Interviewer: The binder covers a sheet, neighboring helices and loops on a TACK group NADH:ubiquinone oxidoreductase 30kDa subunit domain-containing protein.

Target: MSVKVPSSMEELLKLIEEELKPIKVEVKNERRAYVEIRREDVRKAAKLMLDLFEPLRARLSTASAVDCRSHFEILYHFTISQFGAVLTMRCRVPRQRPRISSIADIIYGANFIEREIHDLFGIVFEGHPNLERLILPDDWPEGVYPLRRYG

Starting minibinder: MSKLKKIKVRITNPDKEFTPEELQEILEFLDIFLEIADEIPDRVAMVMEFGNGTTVTFIAKRVD

Backbone model:
């Protein structure tokens, strides 16, 4: 392990700020925090969090996606059982050609979640083993994504 | 200004029997989902995955 194990949410957030240099850290309360990162840092964030899974009894519990009209957001929610807390890593994805690197090869629990988000919003998770067929030639029929806002 | 949202829960394996621990996690993340949905006005989904490929998906859409 290449990182010092934090002993509190405050120390965890400080480690995150040092390692990821996020766009924004928003503390909701002692048990909830949001960290906005650049989408190009999503794999680095996943690797950092994986290193903390054992020492903090942490895991990827779920993920959310949002259509904000001007862009999409992806939110990965990590439960940090050692602190009784949830840390949410969020990032913006452009609406035109919405693409972000998959983390499913780093954190397997993301596999089915990323597939579901893709099916609902049309966000492409690059490198996801079950989505490579969806990056097909320009003559591929266009799908309607049920949770994407059209118009 | 529409603030009303239609909320839907989808389960990909409706015969799955969730353990009490799984149900507690579902309820805890429902609370987080509702917080996000209140913050962001249009469309939100949260996807929880359980072993064997079962997913529970919370969906909120603003009523137009």
């Amino acid at each position: 392990m290449s990182v010092k194990v934090p002993s509190s949410m405050e120390e965890l957030l400080k480690l995150i700020e040092e390692e990821l240099k996020p766009i924004k850290v928003e503390v909701k309360n002692e048990r909830r925090a949001y960290v906005e990162i650049r989408r190009e840092d999503v794999r680095k964030a996943a690797k950092l969090m994986l290193d903390l899974f054992e020492p903090l009894r942490a895991r990827l519990s779920t993920a959310s996606a949002v259509d904000c009209r001007s862009h999409f957001e992806i939110l990965y929610h990590f439960t940090i059982s050692q602190f009784g807390a949830v840390l949410t890593m969020r990032c913006r994805v452009p609406r035109q050609r919405p693409r972000i690197s998959s983390i499913a090869d780093i954190i397997y629990g993301a596999n089915f979640i990323e597939r579901e988000i893709h099916d609902l919003f049309g966000i492409v998770f690059e490198g996801h083993p079950n989505l490579e067929r969806l990056i097909l030639p320009d003559d591929w029929p266009e799908g309607v994504y049920p949770l994407r806002r059209y118009g | 200004m529409s603030k009303l949202k239609k909320i839907k829960v989808r389960i990909t394996n409706p015969d799955k029997e969730f353990t009490p621990e799984e149900l507690q996690e579902i309820l805890e993340f429902l609370d987080i989902f509702l917080e996000i949905a209140d913050e962001i006005p249009d469309r939100v989904a949260m996807v929880m995955e359980f072993g064997n490929g079962t997913t529970v998906t919370f969906i909120a859409k603003r009523v137009d």

How do they meet?

Designer: The binder's second strand pairs with the target's sheet, and its helix lies across the face. All structures and binding effects here are predicted, not measured. Each round alters the baseline, the best binder so far.

Interviewer: What does F29T+D64Y do?

Designer: Helix residue F29 rests on target S61, T62, H77 and V86; D64 pairs with target R149. Predicted affinity is far lower. Threonine reaches only target T62 and the salt bridge disappears; either loss could matter.

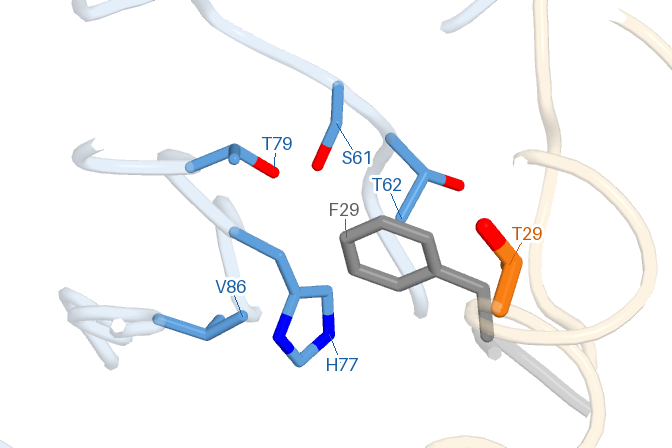
F29T (old side chain gray, new orange) with target T62, H77 and V86 (blue). These views use one predicted model apiece and draw its polar contacts as dashes; the discussion ignores those that don't recur across predictions.

Interviewer: And E25Q+E35I+R43A+E49D?

Designer: The originals meet target R59, R32, L147 and F112, respectively. This ranks worse. Two salt bridges vanish and A43 keeps only backbone bonding, so blame may be shared.

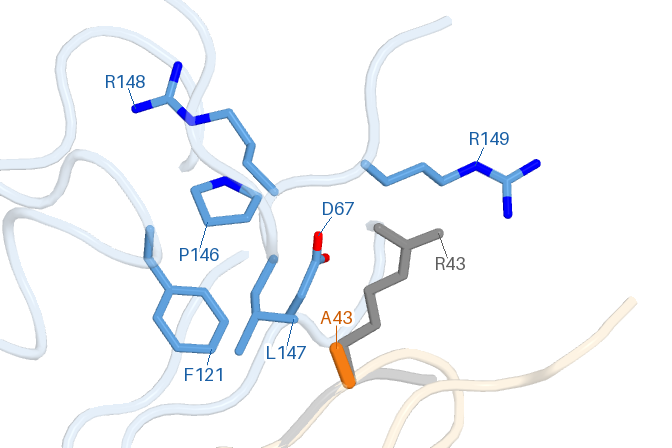
R43A with target D67, L147 and R149.

Interviewer: What about F29N+I36V+R43K+M46I?

Designer: F29 and M46 share target T62 and H77, I36 grazes target L75, and R43 bonds to target D67's backbone. It ranks far worse. No reliable pose emerges, perhaps because packing over the sheet erodes.

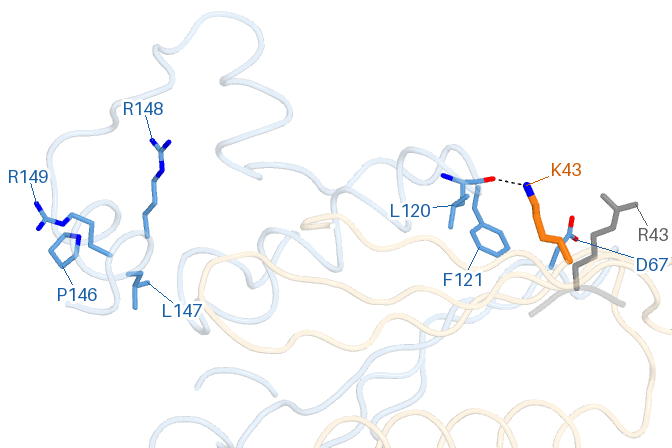
R43K with target D67, L147 and R149.

Interviewer: How does E35Y+R43E+A45K+M46L fare?

Designer: The originals contact target R32, L147, F121 and H77, respectively. It is expected to be a much weaker binder. Its placement is uncertain, so contacts cannot explain why.

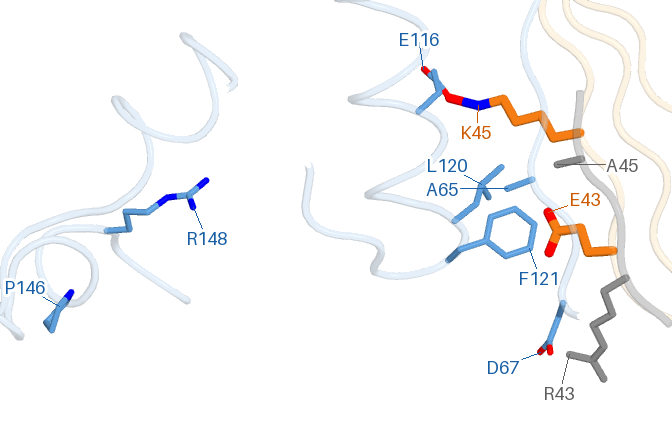
R43E+A45K with target D67, E116 and F121.

Interviewer: And A45K+T57S+R62Q+D64P?

Designer: A45 touches target F121, T57 bonds to target E116, R62 lies near target R69, and D64 pairs with target R149. Predicted affinity is much lower. K45 pairs with target E116, which loses binder R10 and T57; lysine may crowd this patch.

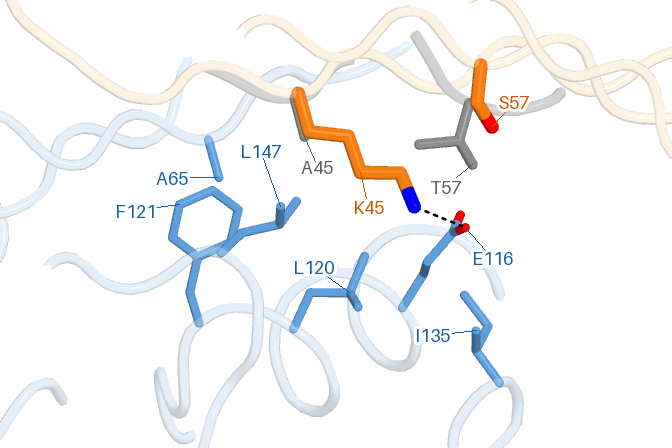
A45K+T57S with target E116, L120 and F121.

Interviewer: What happens with V47I+G53K?

Designer: Strand residue V47 meets target I113 and E116; loop residue G53 brushes target F112. The pair is predicted to boost binding and becomes the baseline. I47 also reaches target I117 while K53 has no lasting contact, suggesting that fuller hydrophobic packing helps.

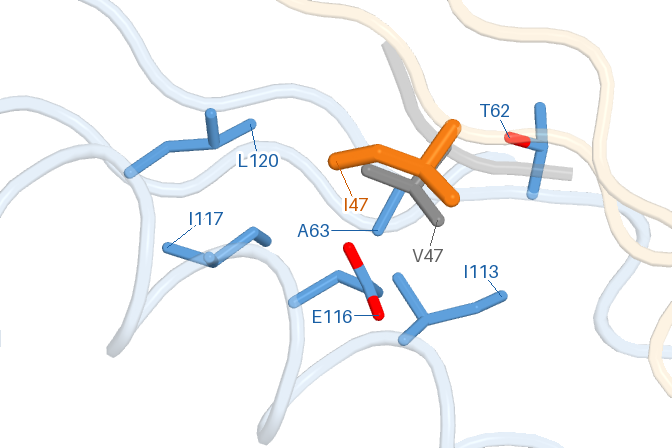
V47I with target I113, E116 and I117.

Interviewer: And F29W+M46H?

Designer: Both originals lie against target T62 and H77. The design ranks worse. W29 adds target T79 and H46 hydrogen-bonds to target T62 and S64, but I47 loses its backbone bond to target T62. The gains may not repay burying a polar side chain.

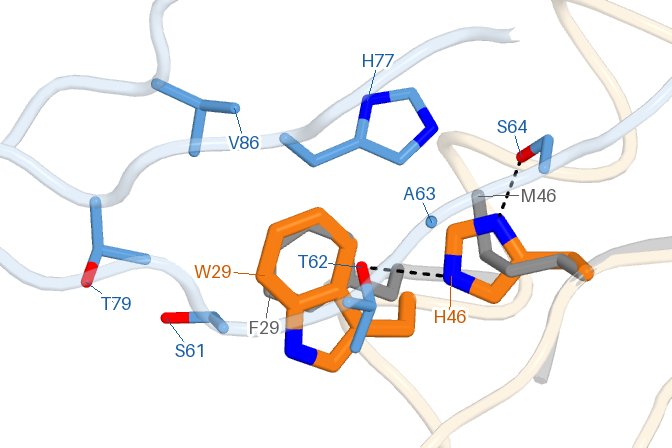
F29W+M46H with target T62, S64, H77 and T79.

Interviewer: What about E25L+F29L?

Designer: E25 pairs with target R59, beside F29's patch on the sheet. Predicted affinity is lower. The salt bridge goes and L29 retains only target T62; hydrophobicity alone seems insufficient.

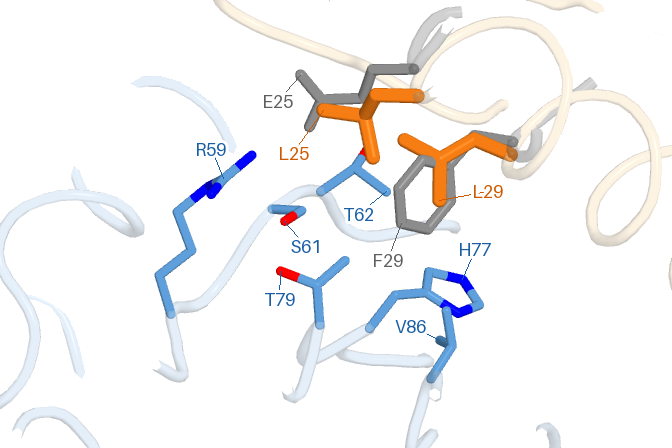
E25L+F29L with target R59, T62 and H77.

Interviewer: And P41L+T55V?

Designer: Loop residue P41 touches target C68; third-strand T55 touches target F112. The ranking is essentially unchanged, so the baseline stays. L41 loses contact, while valine, shaped like threonine, keeps it.

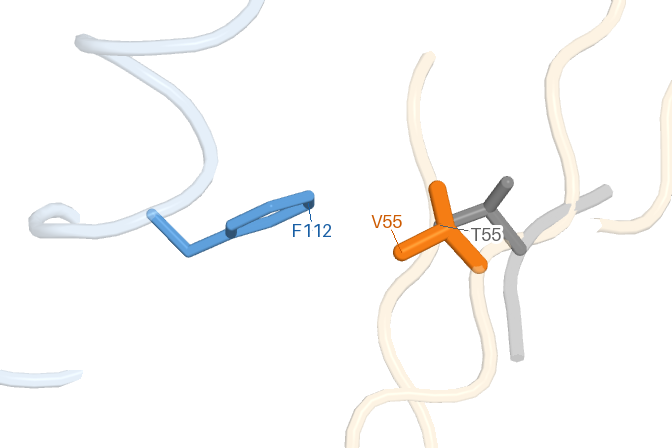
T55V with target F112.

Interviewer: How about E25D+F29Y+E39N+E49D?

Designer: The originals meet target R59, H77, R90 and F112, respectively. The set is predicted to diminish binding. Y29 adds a hydrogen bond to target T79 and both aspartates keep their partners, so N39's missing salt bridge is a plausible cause.

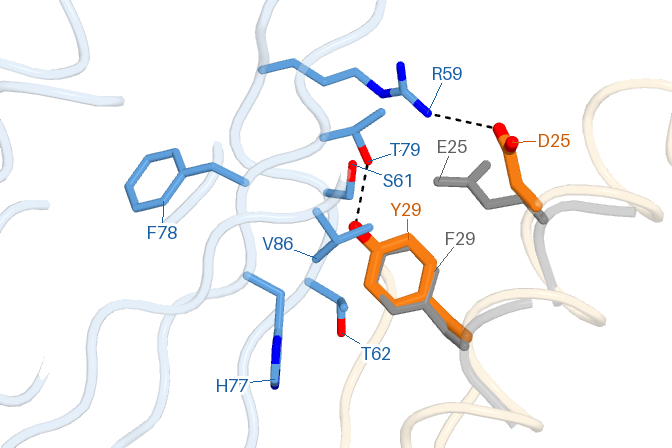
E25D+F29Y with target R59, H77 and T79.

Interviewer: What does L27K+F29W+I40N+M46H do?

Designer: L27 has no steady partner, loop residue I40 touches target V66 and C68, and F29 and M46 cover target T62 and H77. This ranks better and becomes the baseline. W29 and H46 repeat their earlier contacts, so the difference lies with K27, N40 or both, though neither holds the target. The loop may settle differently: binder D42 gains a backbone bond to target D67.

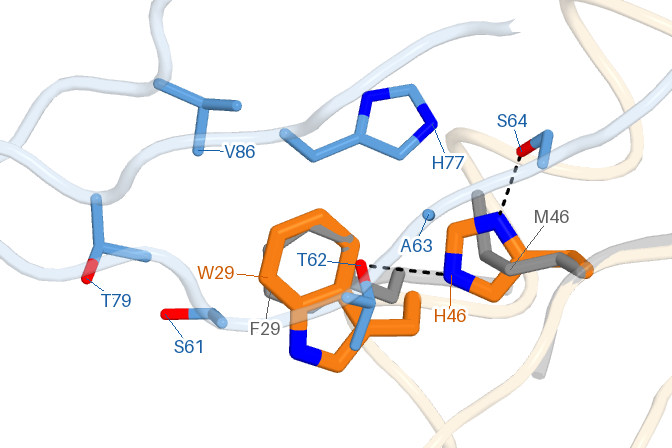
F29W+M46H with target T62, S64, H77 and T79.

Interviewer: And R10L+E39D+E49A+K61A?

Designer: R10 touches target I135, E39 pairs with target R90, E49 meets target F112, and K61 grazes target L147. It is expected to be a far weaker binder. Only L10 keeps its contact; the other replacements are probably too short.

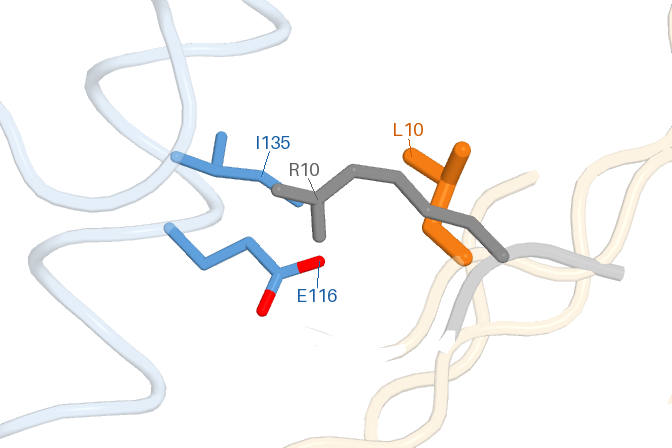
R10L with target E116 and I135.

Interviewer: What about K5Y+V9I+E28F+I59L?

Designer: Of these, only I59 has a steady partner, target L147. Predicted affinity is higher, and all four enter the baseline. L59 keeps that contact and F28 takes over target V86 from binder I32. That ring may help, as might changes within the binder's fold.

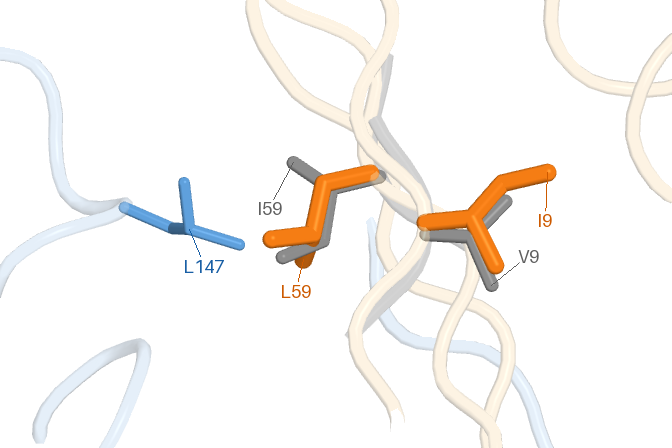
V9I+I59L with target L147.

Interviewer: And I32V+E49D?

Designer: I32 leans on target R32, and E49 on target F112. Predicted affinity is about level, leaving the baseline in place. V32 holds its contact while D49 only skims its partner; this much shortening seems tolerable.

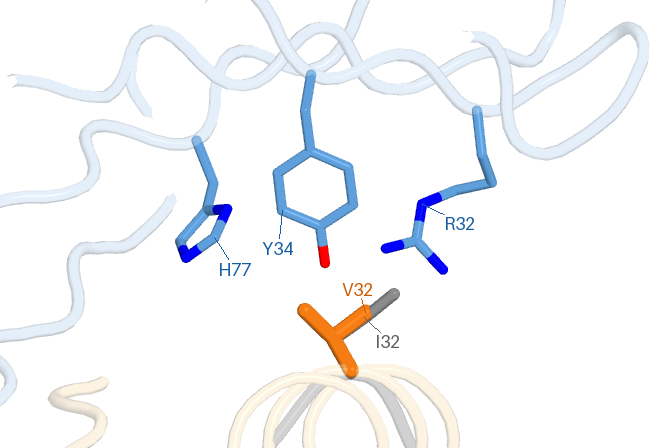
I32V with target R32, Y34 and H77.

Interviewer: How does E39N+E49F fare?

Designer: E39 pairs with target R90; E49 touches target F112. It ranks worse. F49 adds target I113, but N39 and binder D64 are left without salt bridges, which may outweigh that packing.

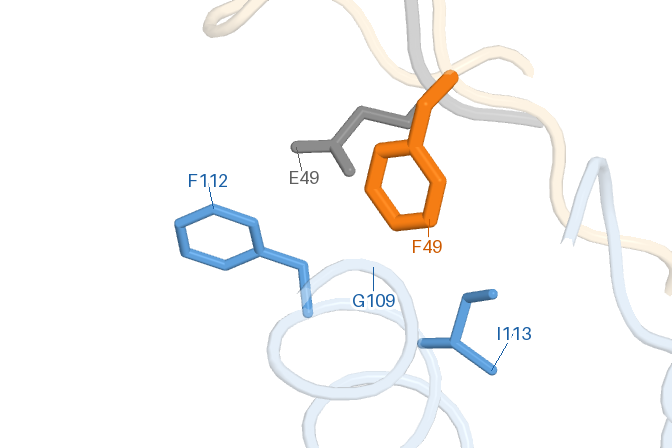
E49F with target F112 and I113.

Interviewer: And E35D+I36V+I47V+T55V?

Designer: E35 engages target R32 and Y34; the others touch target L75, I117 and F112, respectively. These substitutions are predicted to diminish binding. D35 loses target Y34, V36 loosens, and V47 loses target I117, suggesting that reach matters.

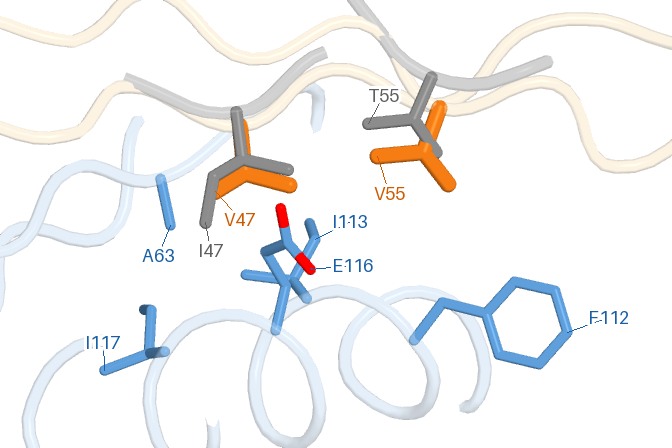
I47V+T55V with target F112, I113 and I117.

Interviewer: What about K6E+T12K+A37V+H46N?

Designer: Only H46 has steady partners, target T62, S64 and H77. It ranks about the same and is not kept. N46 preserves both hydrogen bonds without the packing; a new salt bridge from K12 to target E116 may compensate.

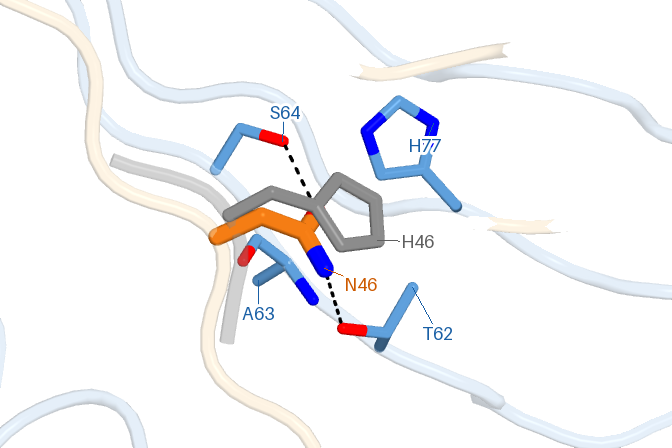
H46N with target T62, S64 and H77.

Interviewer: And W29S+M48Q?

Designer: W29 spans target S61, T62, H77, T79 and V86; M48 touches target T62. This is expected to be a weaker binder. Q48 keeps its contact but S29 scarcely reaches the sheet, pointing to the missing ring.

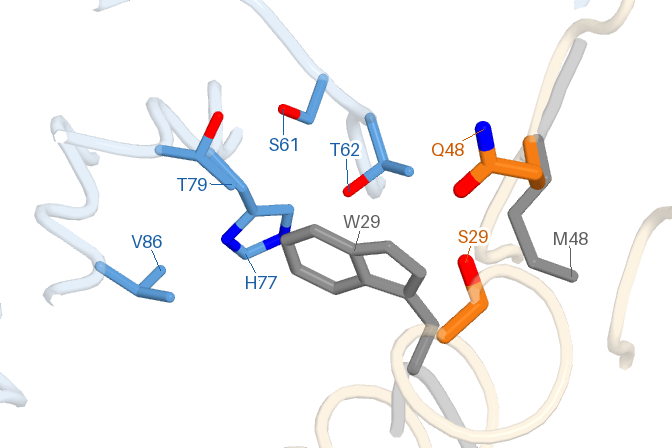
W29S+M48Q with target T62, H77 and V86.

Interviewer: Which design is best overall?

Designer: The one carrying K5Y+V9I+L27K+E28F+F29W+I40N+M46H+V47I+G53K+I59L, which ranks far better than the start.

Its sequence: MSKLYKIKIRITNPDKEFTPEELQEIKFWLDIFLEIADENPDRVAHIMEFGNKTTVTFLAKRVD

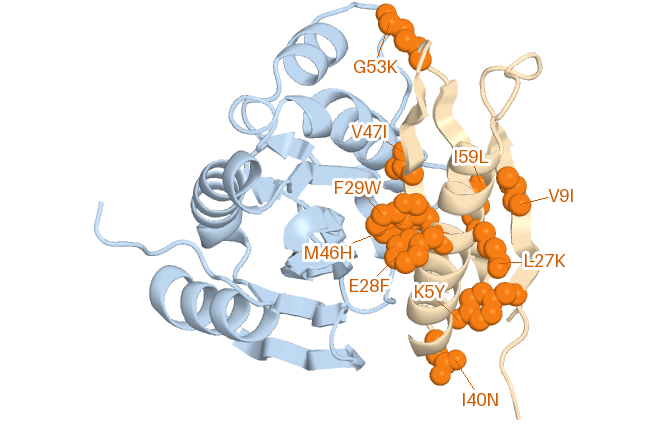
The final complex, with the target pale blue, the binder pale orange and changed side chains as orange spheres.

Interviewer: What does this target want from a binder?

Designer: The predictions favor a strand paired with the backbone of target A63, A65 and D67, carrying a small residue at 45 and isoleucine at 47 to reach target I117. Position 46 can hydrogen-bond to target T62 and S64. On the helix, they favor an aromatic ring at 29, possibly another at 28, though W29 with H46 comes out ahead only alongside L27K+I40N. They also favor glutamates at 35 and 39, facing target R32 and R90.

They disfavor a nonaromatic residue at 29, lysine at 45, and shorter or uncharged residues at 35 and 39. Because every round combines substitutions, each of these preferences remains an inference.